# Mutating a minibinder against a DUF177 domain-containing protein

A phenylalanine set among the acidic residues of a loop marked this site on the target, a DUF177 domain-containing protein from a Flavobacteriales bacterium. Its partner was a helical minibinder of 83 residues. All structures and binding effects were computed, and none was measured.

Target sequence: MVKFKDFEIQFSTLKLGSHKFSFDIEDSFFKLFDFSEIEKANIRATITLVKKTTLLQLNFSMNGYLTLACDRCTEDFQQEINQHFELIVKFSDILENIESDEILILSSKEHTLSLARYIYEFSHLSLPHKRTHQSIDECNPEMLEHINQMGLTKNINETIDPRWENLKQLKTK

Starting binder: GRSLRDFFEEAMEFIPEEFRPPYRELLARVEAVSDPAEMLRLVEEAPDSVEMKASPVEQYIPRRFFKKAVLRYLLARAREASQ

Backbone model:
Amino acid sequence: MVKFKDFEIQFSTLKLGSHKFSFDIEDSFFKLFDFSEIEKANIRATITLVKKTTLLQLNFSMNGYLTLACDRCTEDFQQEINQHFELIVKFSDILENIESDEILILSSKEHTLSLARYIYEFSHLSLPHKRTHQSIDECNPEMLEHINQMGLTKNINETIDPRWENLKQLKTK
Amino acid sequence: GRSLRDFFEEAMEFIPEEFRPPYRELLARVEAVSDPAEMLRLVEEAPDSVEMKASPVEQYIPRRFFKKAVLRYLLARAREASQ
Repeated sequence: MVKFKDFEIQFSTLKLGSHKFSFDIEDSFFKLFDFSEIEKANIRATITLVKKTTLLQLNFSMNGYLTLACDRCTEDFQQEINQHFELIVKFSDILENIESDEILILSSKEHTLSLARYIYEFSHLSLPHKRTHQSIDECNPEMLEHINQMGLTKNINETIDPRWENLKQLKTK
Repeated sequence: GRSLRDFFEEAMEFIPEEFRPPYRELLARVEAVSDPAEMLRLVEEAPDSVEMKASPVEQYIPRRFFKKAVLRYLLARAREASQ
């Protein structure tokens, strides 16, 4: 059973310089969270941690695929991902430091870093806006026929390609 | 076969419990109509009034889950009718 603790690293015992950590991110990982848009995944998360005298620099490499429901036909397809993210960890015992999505502030007394929340967040940031099979030929033709018979083809196509709607909104503003 | 409620409850598993009540109300409204296009319109017009501050993702779109739920319900009904 996957646990949050499985994604902790102990950075205090590391010497200065570069260190690598790897995690297999699968369906069970996302069940740790109250909410997840991702249910099915096969991602290799490789984190390069550079320990410096006053900070940690983490680079996340997220490689693999997500299994998503096609917005066109509703059947599952595999979406390849290859994404990189950075996190800077600074140390301060002053409670009112500036944090951001790319900067984490830890007490100087902390010895471990939990990566689970960041892996979760970066996995979701890797989700594509257009979530369809690469071509309509890969979609289930029975489902496409039902959608057409229900008169829904136009509605679904507009959802898939929102650029028409975005351009339309810009022109009317 | 599975009911529209079954598909909505499945979609609500992606929503923290505290934010689910508006979507139960949406279900009642969608259940009251029979036209597939109107069912989808009701979901698409539902407000994204739920900002999930506990969620780390800015791209969360609750309507996507419920639009999928409606579509899967309609497709399941169509497949049953074609047997």

In the starting model, binder P16 and Y60 rested on that phenylalanine, target F35. The binder's fourth helix ran past target D71 and T74 to a largely nonpolar patch formed by M143, H146, I147 and M150. Each round mutated the incumbent, the best binder up to that point, and was judged against it.

Round 1. As a result of L40P and A78L, much predicted affinity was lost. Binder L40, in helix 3, had touched target L152, and binder A78, in helix 4, had touched target H146. The variant could not be placed reliably. Proline may have disrupted its helix, or leucine may have crowded the histidine, but the effects were not separated. The starting design remained the incumbent.

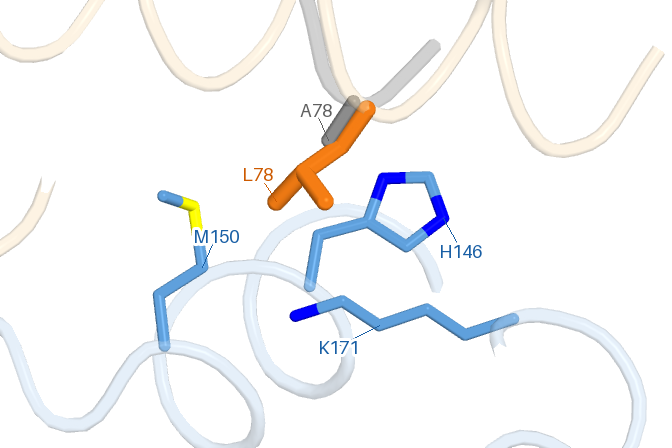
A78L near target H146 and M150, with the old side chain gray, the new one orange and target residues blue. In every panel, a dashed line is a polar contact in that particular model; a bond that most other predictions lack is treated as absent in the text.

Round 2. The binder bearing L71M and A78Q, both in helix 4, was predicted to stick less well than the incumbent. Binder L71 had lain against target T74 and I156, and no dependable pose emerged after the change. Like round 1, this put a larger side chain beside target H146, which suggested limited room, although the flexible methionine could also have contributed. Neither mutation was kept.

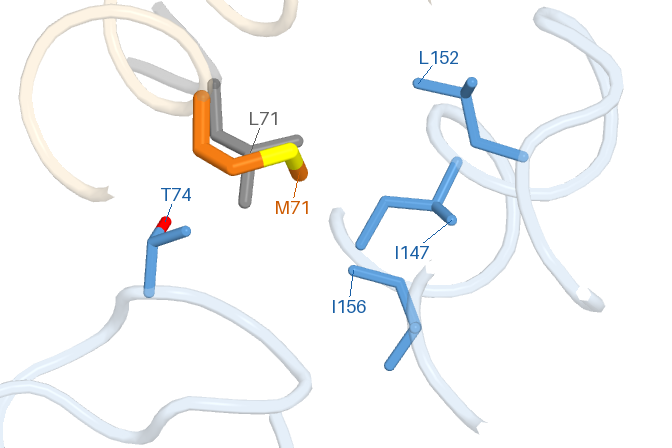
L71M with target T74, I147, L152 and I156.

Round 3. With F14R in place, modelled binding was stronger than for the incumbent. In helix 1, the binder's phenylalanine had faced target S36, E37 and E39, a polar, acidic setting for a nonpolar ring. Arginine formed a salt bridge with target E39 and a hydrogen bond to the backbone of S36, a better chemical match that probably explained the gain. The pose also shifted, bringing binder I15 and F19 onto target F35 and pairing binder D48 with target R163. F14R was carried forward.

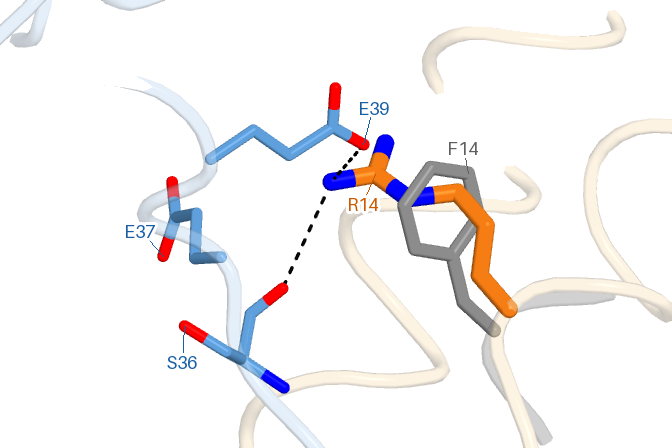
F14R with target S36, E37 and E39, the old binder overlaid on the new pose.

Round 4. P56R and L75R, both in helix 4, brought a large loss of computed affinity. Binder position 56 exchanged contact with target L167 for a salt bridge to D101. Binder position 75 still met target T74 and M143, but left I147 and paired with D76. The binder adopted a different pose, in which the new salt bridges apparently did not repay the lost nonpolar packing. The incumbent stood.

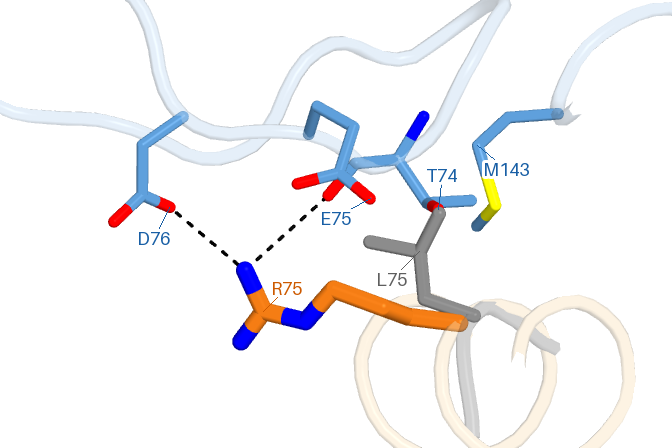
L75R with target T74, D76 and M143, the old binder overlaid on the new pose.

Round 5. The binder bearing R63S and R72G was expected to stick far worse than the incumbent. In helix 4, R63 had formed a salt bridge with target D161, and R72 had hydrogen-bonded to the backbone of target T74. Neither replacement held a lasting contact, and binder I15 and F19 came off target F35. Glycine may also have loosened the helix. Both mutations were dropped.

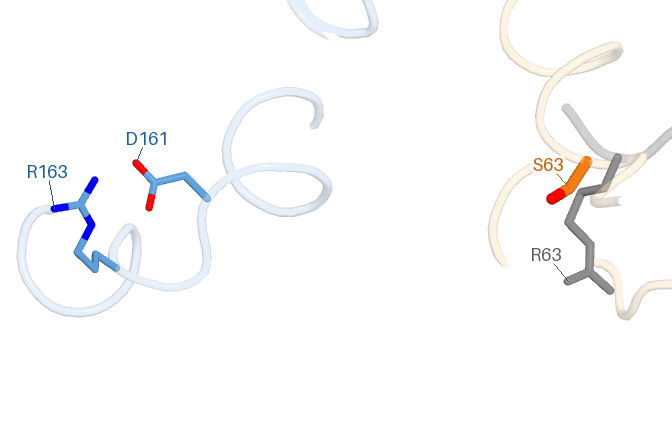
R63S with target D161 and R163.

Round 6. With R63V alone, predicted binding was weaker than for the incumbent. Valine could not replace the salt bridge to target D161, and as the pose shifted, binder R14 lost its hydrogen bond to target S36. Arginine therefore seemed useful here despite the like charge of nearby target R163, although valine's poor fit to helices may also have mattered. The arginine stayed.

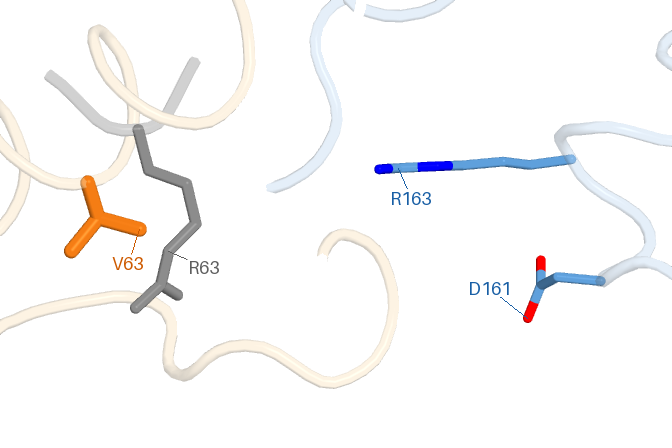
R63V with target D161 and R163.

Round 7. As a result of I15W and A37Y, modelled affinity fell sharply. Binder I15, in a loop, had leaned on target F35, while A37, in the binder's third helix, had only grazed target L152 and N155. Either large ring might have been hard to accommodate, but there was no trustworthy pose to show a cause. The pair was discarded.

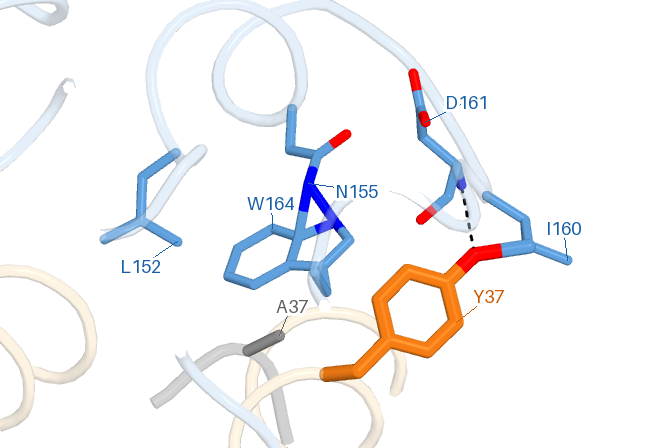
A37Y with target L152, N155 and W164.

Round 8. The binder bearing F19D, in helix 2, was predicted to stick worse than the incumbent. The ring had packed against target F35, whereas aspartate found no steady partner. The pose moved, and binder I15 also left target F35. Lost packing, together with a negative charge brought toward an acidic loop, was a plausible cause. F19 was retained.

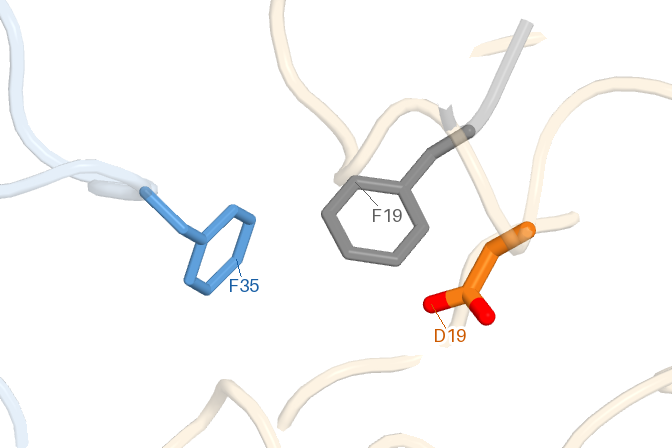
F19D with target F35.

Round 9. With P62A in place, computed binding was stronger than for the incumbent. Direct contact did not explain this, since proline had packed against target F35 and alanine merely brushed it. The position lay within helix 4, however, where alanine supplies the backbone hydrogen-bond donor that proline lacks, so a more regular helix was a likely reason. Binder F65 also gained contact with target S36, and binder E44 and A46 made backbone hydrogen bonds to target R163, while some other contacts lapsed. P62A joined F14R in the incumbent.

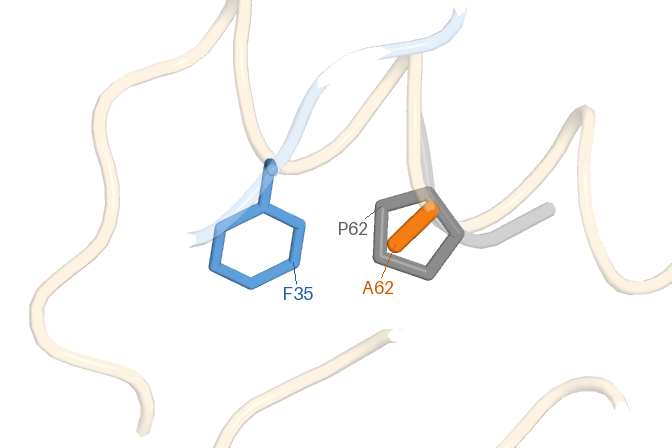
P62A with target F35.

Round 10. As a result of Y60E, predicted affinity was neither gained nor lost. The helix 4 tyrosine had rested on target D161 and W164. Glutamate kept the tryptophan contact but put a like charge near the aspartate, and binder R63 and R64 lost their salt bridges to target D161 and E37, respectively. The contacts did not explain why this cost so little. The incumbent was unchanged.

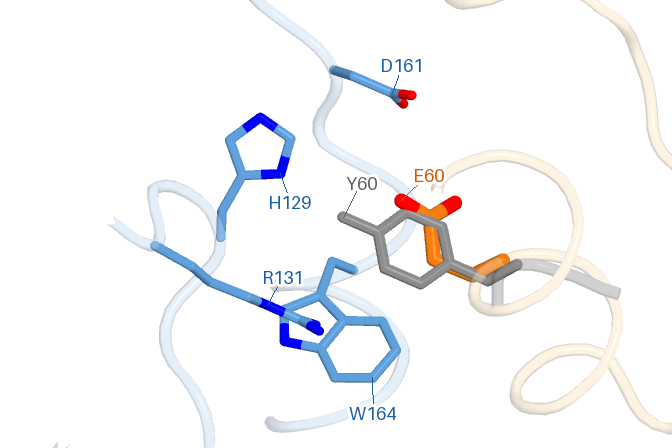
Y60E with target R131, D161 and W164.

Round 11. The binder bearing F19K and L71Q was expected to stick about as well as the incumbent. Lysine traded packing on target F35 for a salt bridge with D34, while glutamine withdrew from target T74 and only skimmed D71 and I156. Set beside round 8, this suggested that the acidic loop accepted a positive charge more readily than a negative one, although the mutations could have offset each other. Neither was adopted.

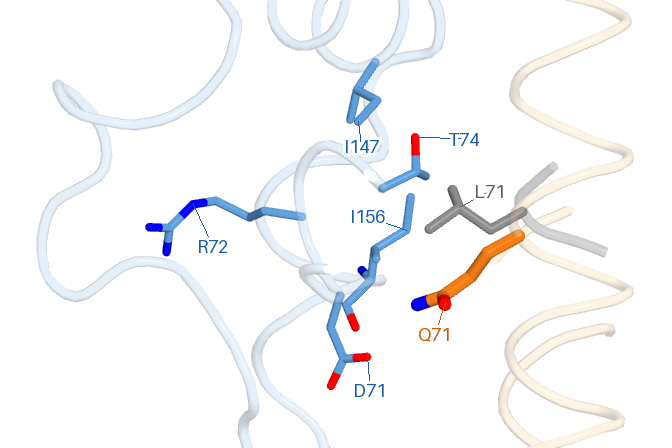
L71Q with target D71, T74 and I156.

Round 12. With R63Y and R64E in helix 4, modelled binding was weaker than for the incumbent. Tyrosine gave up the salt bridge to target D161. Binder R64 had paired with target E37 and D71, and glutamate lost those bridges and faced D71 with a like charge, though it still touched target R131. Removing positive charge from this acidic surface probably hurt, but neither mutation could be blamed alone. Both arginines stayed.

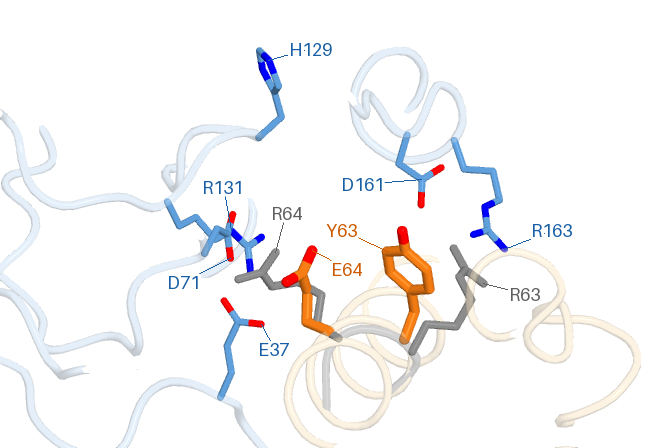
R63Y and R64E with target E37, D71, R131 and D161.

Round 13. E58W and Y60R, both in helix 4, led to a large loss of predicted affinity. Binder E58 had formed a salt bridge with target R117 and lain against F35 and Y120, while binder Y60 had met target D161 and W164. The variant had no reliable placement. Tryptophan could not have preserved the salt bridge, but the arginine's share in the loss was unknown. The incumbent stood.

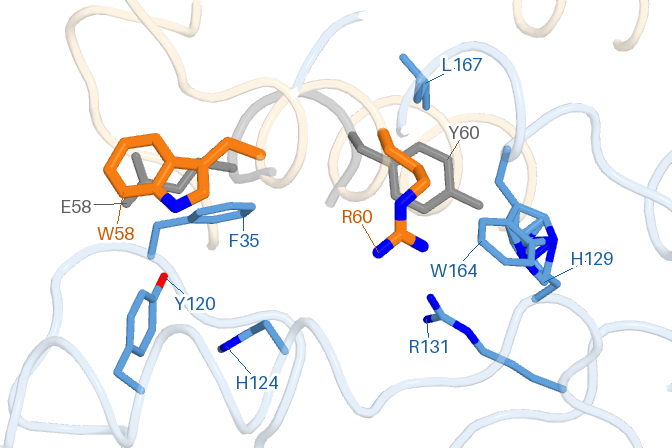
E58W and Y60R with target F35, Y120, R131 and W164.

Round 14. The binder bearing L74I and L75S, neighbours in helix 4, was predicted to stick better than the incumbent. Isoleucine kept the contact with target M150 and also reached T74 and I147. Serine gave up leucine's packing on target M143 and I147 and hydrogen-bonded to target T74. The pair appeared to divide the work between nonpolar and polar surfaces, though neither was tested alone. In the shifted pose, binder Y60 met target L125 and R131, and binder R14 exchanged its salt bridge with target E39 for a hydrogen bond to the backbone of D34. Both mutations were carried forward.

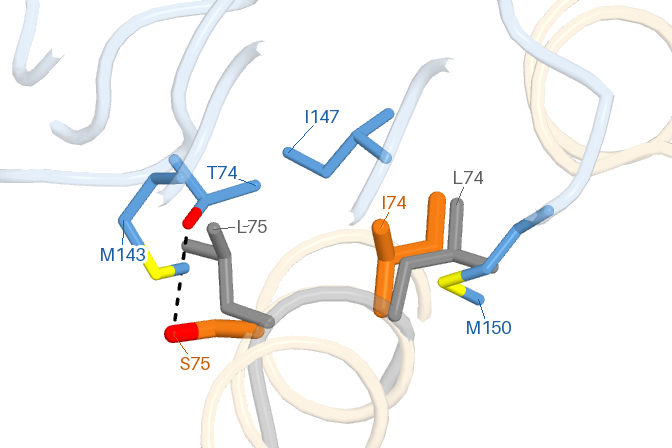
L74I and L75S with target T74, M143, I147 and M150, the old binder overlaid on the new pose.

Round 15. With V57H and R63H in helix 4, computed binding was far weaker than for the incumbent. Binder V57 had fitted against target E121 and L125, whereas binder R63 no longer had a steady partner. No dependable pose was obtained. A larger, more polar ring may have suited the valine's place poorly, but an indirect role for the arginine could not be excluded. Neither histidine was kept.

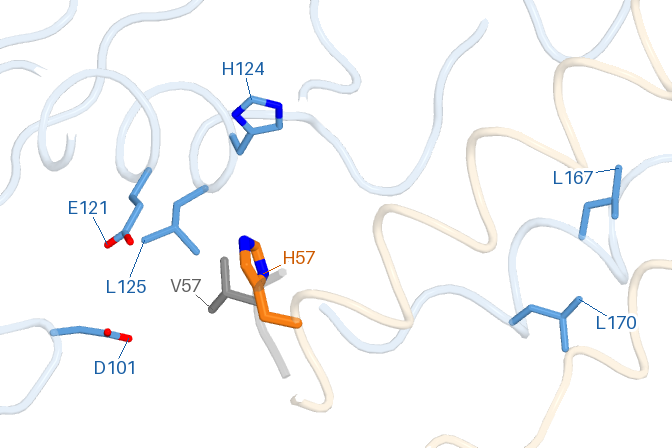
V57H with target E121, H124 and L125.

Round 16. As a result of S75T, much predicted affinity was lost. Threonine retained a hydroxyl, yet it made no hydrogen bond to target T74 and lay against M143 instead. The pose shifted, separating binder Y60 from target L125 and binder I61 from target Y120. The larger leucine had been tolerated here earlier, so branching next to the backbone was a likelier problem than size alone. Serine stayed.

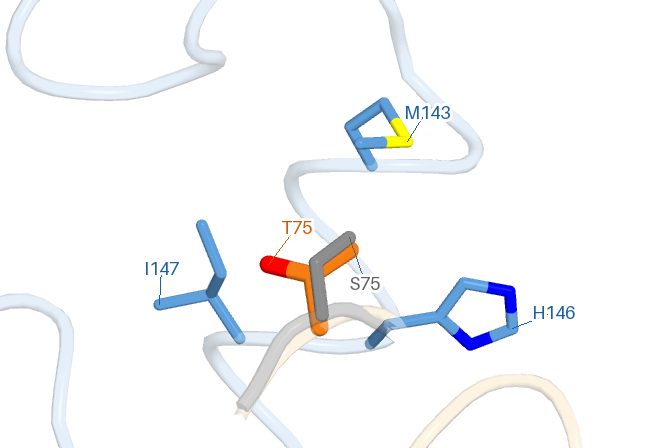
S75T with target M143, H146 and I147, the old binder overlaid on the new pose.

Round 17. The binder bearing F65H was expected to stick far worse than the incumbent. From helix 4, phenylalanine had covered target F35 and S36. Histidine replaced that packing with a hydrogen bond to the backbone of S36, while binder R14 and K68 lost their hydrogen bonds to the same target loop. The nonpolar ring seemed to seat the loop in a way the polar one could not, and it was retained.

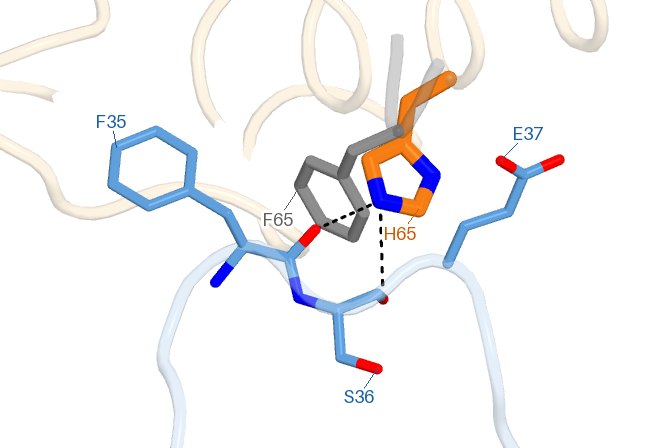
F65H with target F35, S36 and E37.

Round 18. With Y60K and R77D in helix 4, modelled binding was far weaker than for the incumbent. Binder Y60 had packed against target L125 and hydrogen-bonded to R131, but lysine held no steady contact. Binder R77 had lain along target M150, which the short aspartate scarcely reached. The pose shifted, and either loss may have mattered. The tolerance of glutamate in round 10 came in an earlier pose and with the opposite charge, so it offered little guidance here. Both mutations were dropped.

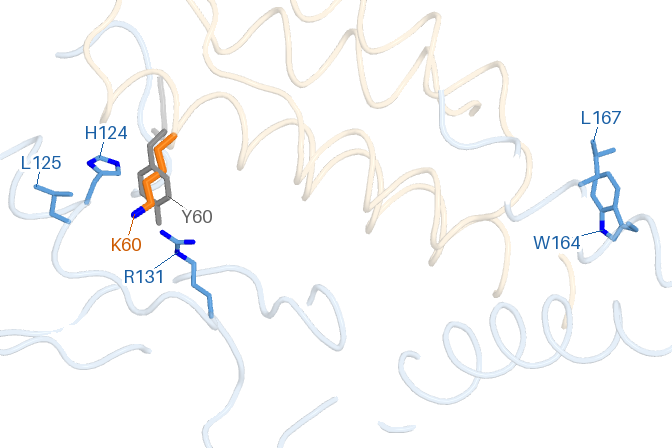
Y60K with target H124, L125 and R131.

The best design overall was the variant from round 14, carrying F14R, P62A, L74I and L75S. It was predicted to bind far better than the starting design, and its interface was modelled with confidence.

Final binder: GRSLRDFFEEAMERIPEEFRPPYRELLARVEAVSDPAEMLRLVEEAPDSVEMKASPVEQYIARRFFKKAVLRYISARAREASQ

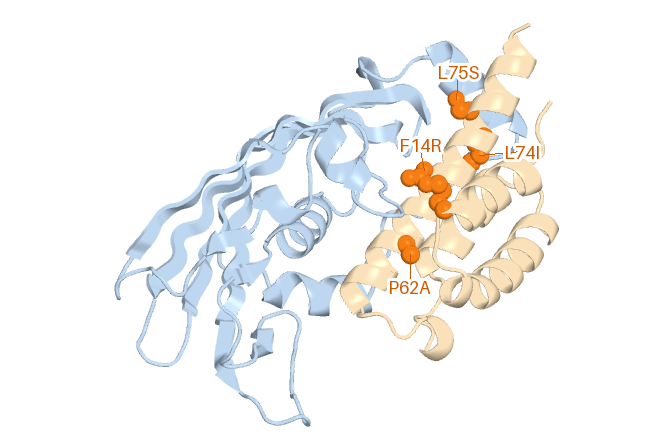
The whole final complex, with the target pale blue, the binder pale orange and the side chains that differ from the start as orange spheres.

Taken together, the predictions favored nonpolar side chains around target F35, supplied by binder I15, P16, F19, I61, A62 and F65. Single mutations supported phenylalanine at 65 and the helix-forming alanine at 62. Around this cluster they favored positive charges and hydrogen-bond donors: binder R14 met the backbone of target D34, and binder R64, K67 and K68 paired with target E37, D71 and E39, respectively.

Along the target helix bearing E121 and L125, the favored design packed binder V57, Y60 and I61, with binder E58 countering target R117. Farther along its own fourth helix, it combined a nonpolar I74 against target I147 and M150 with a small, polar S75 bonded to target T74. Binder residues 77, 78, 79 and 81 completed the cover of target M143, H146 and M150.

The predictions argued most directly against phenylalanine at binder position 14, aspartate at 19, proline at 62, valine at 63, histidine at 65 and threonine at 75. Larger residues at 57 or 78, positive charge at 60 and negative charge at 64 were also disfavored, though only in paired mutations. A new salt bridge or hydrogen bond was no assurance of better predicted binding when it came at the expense of nonpolar packing.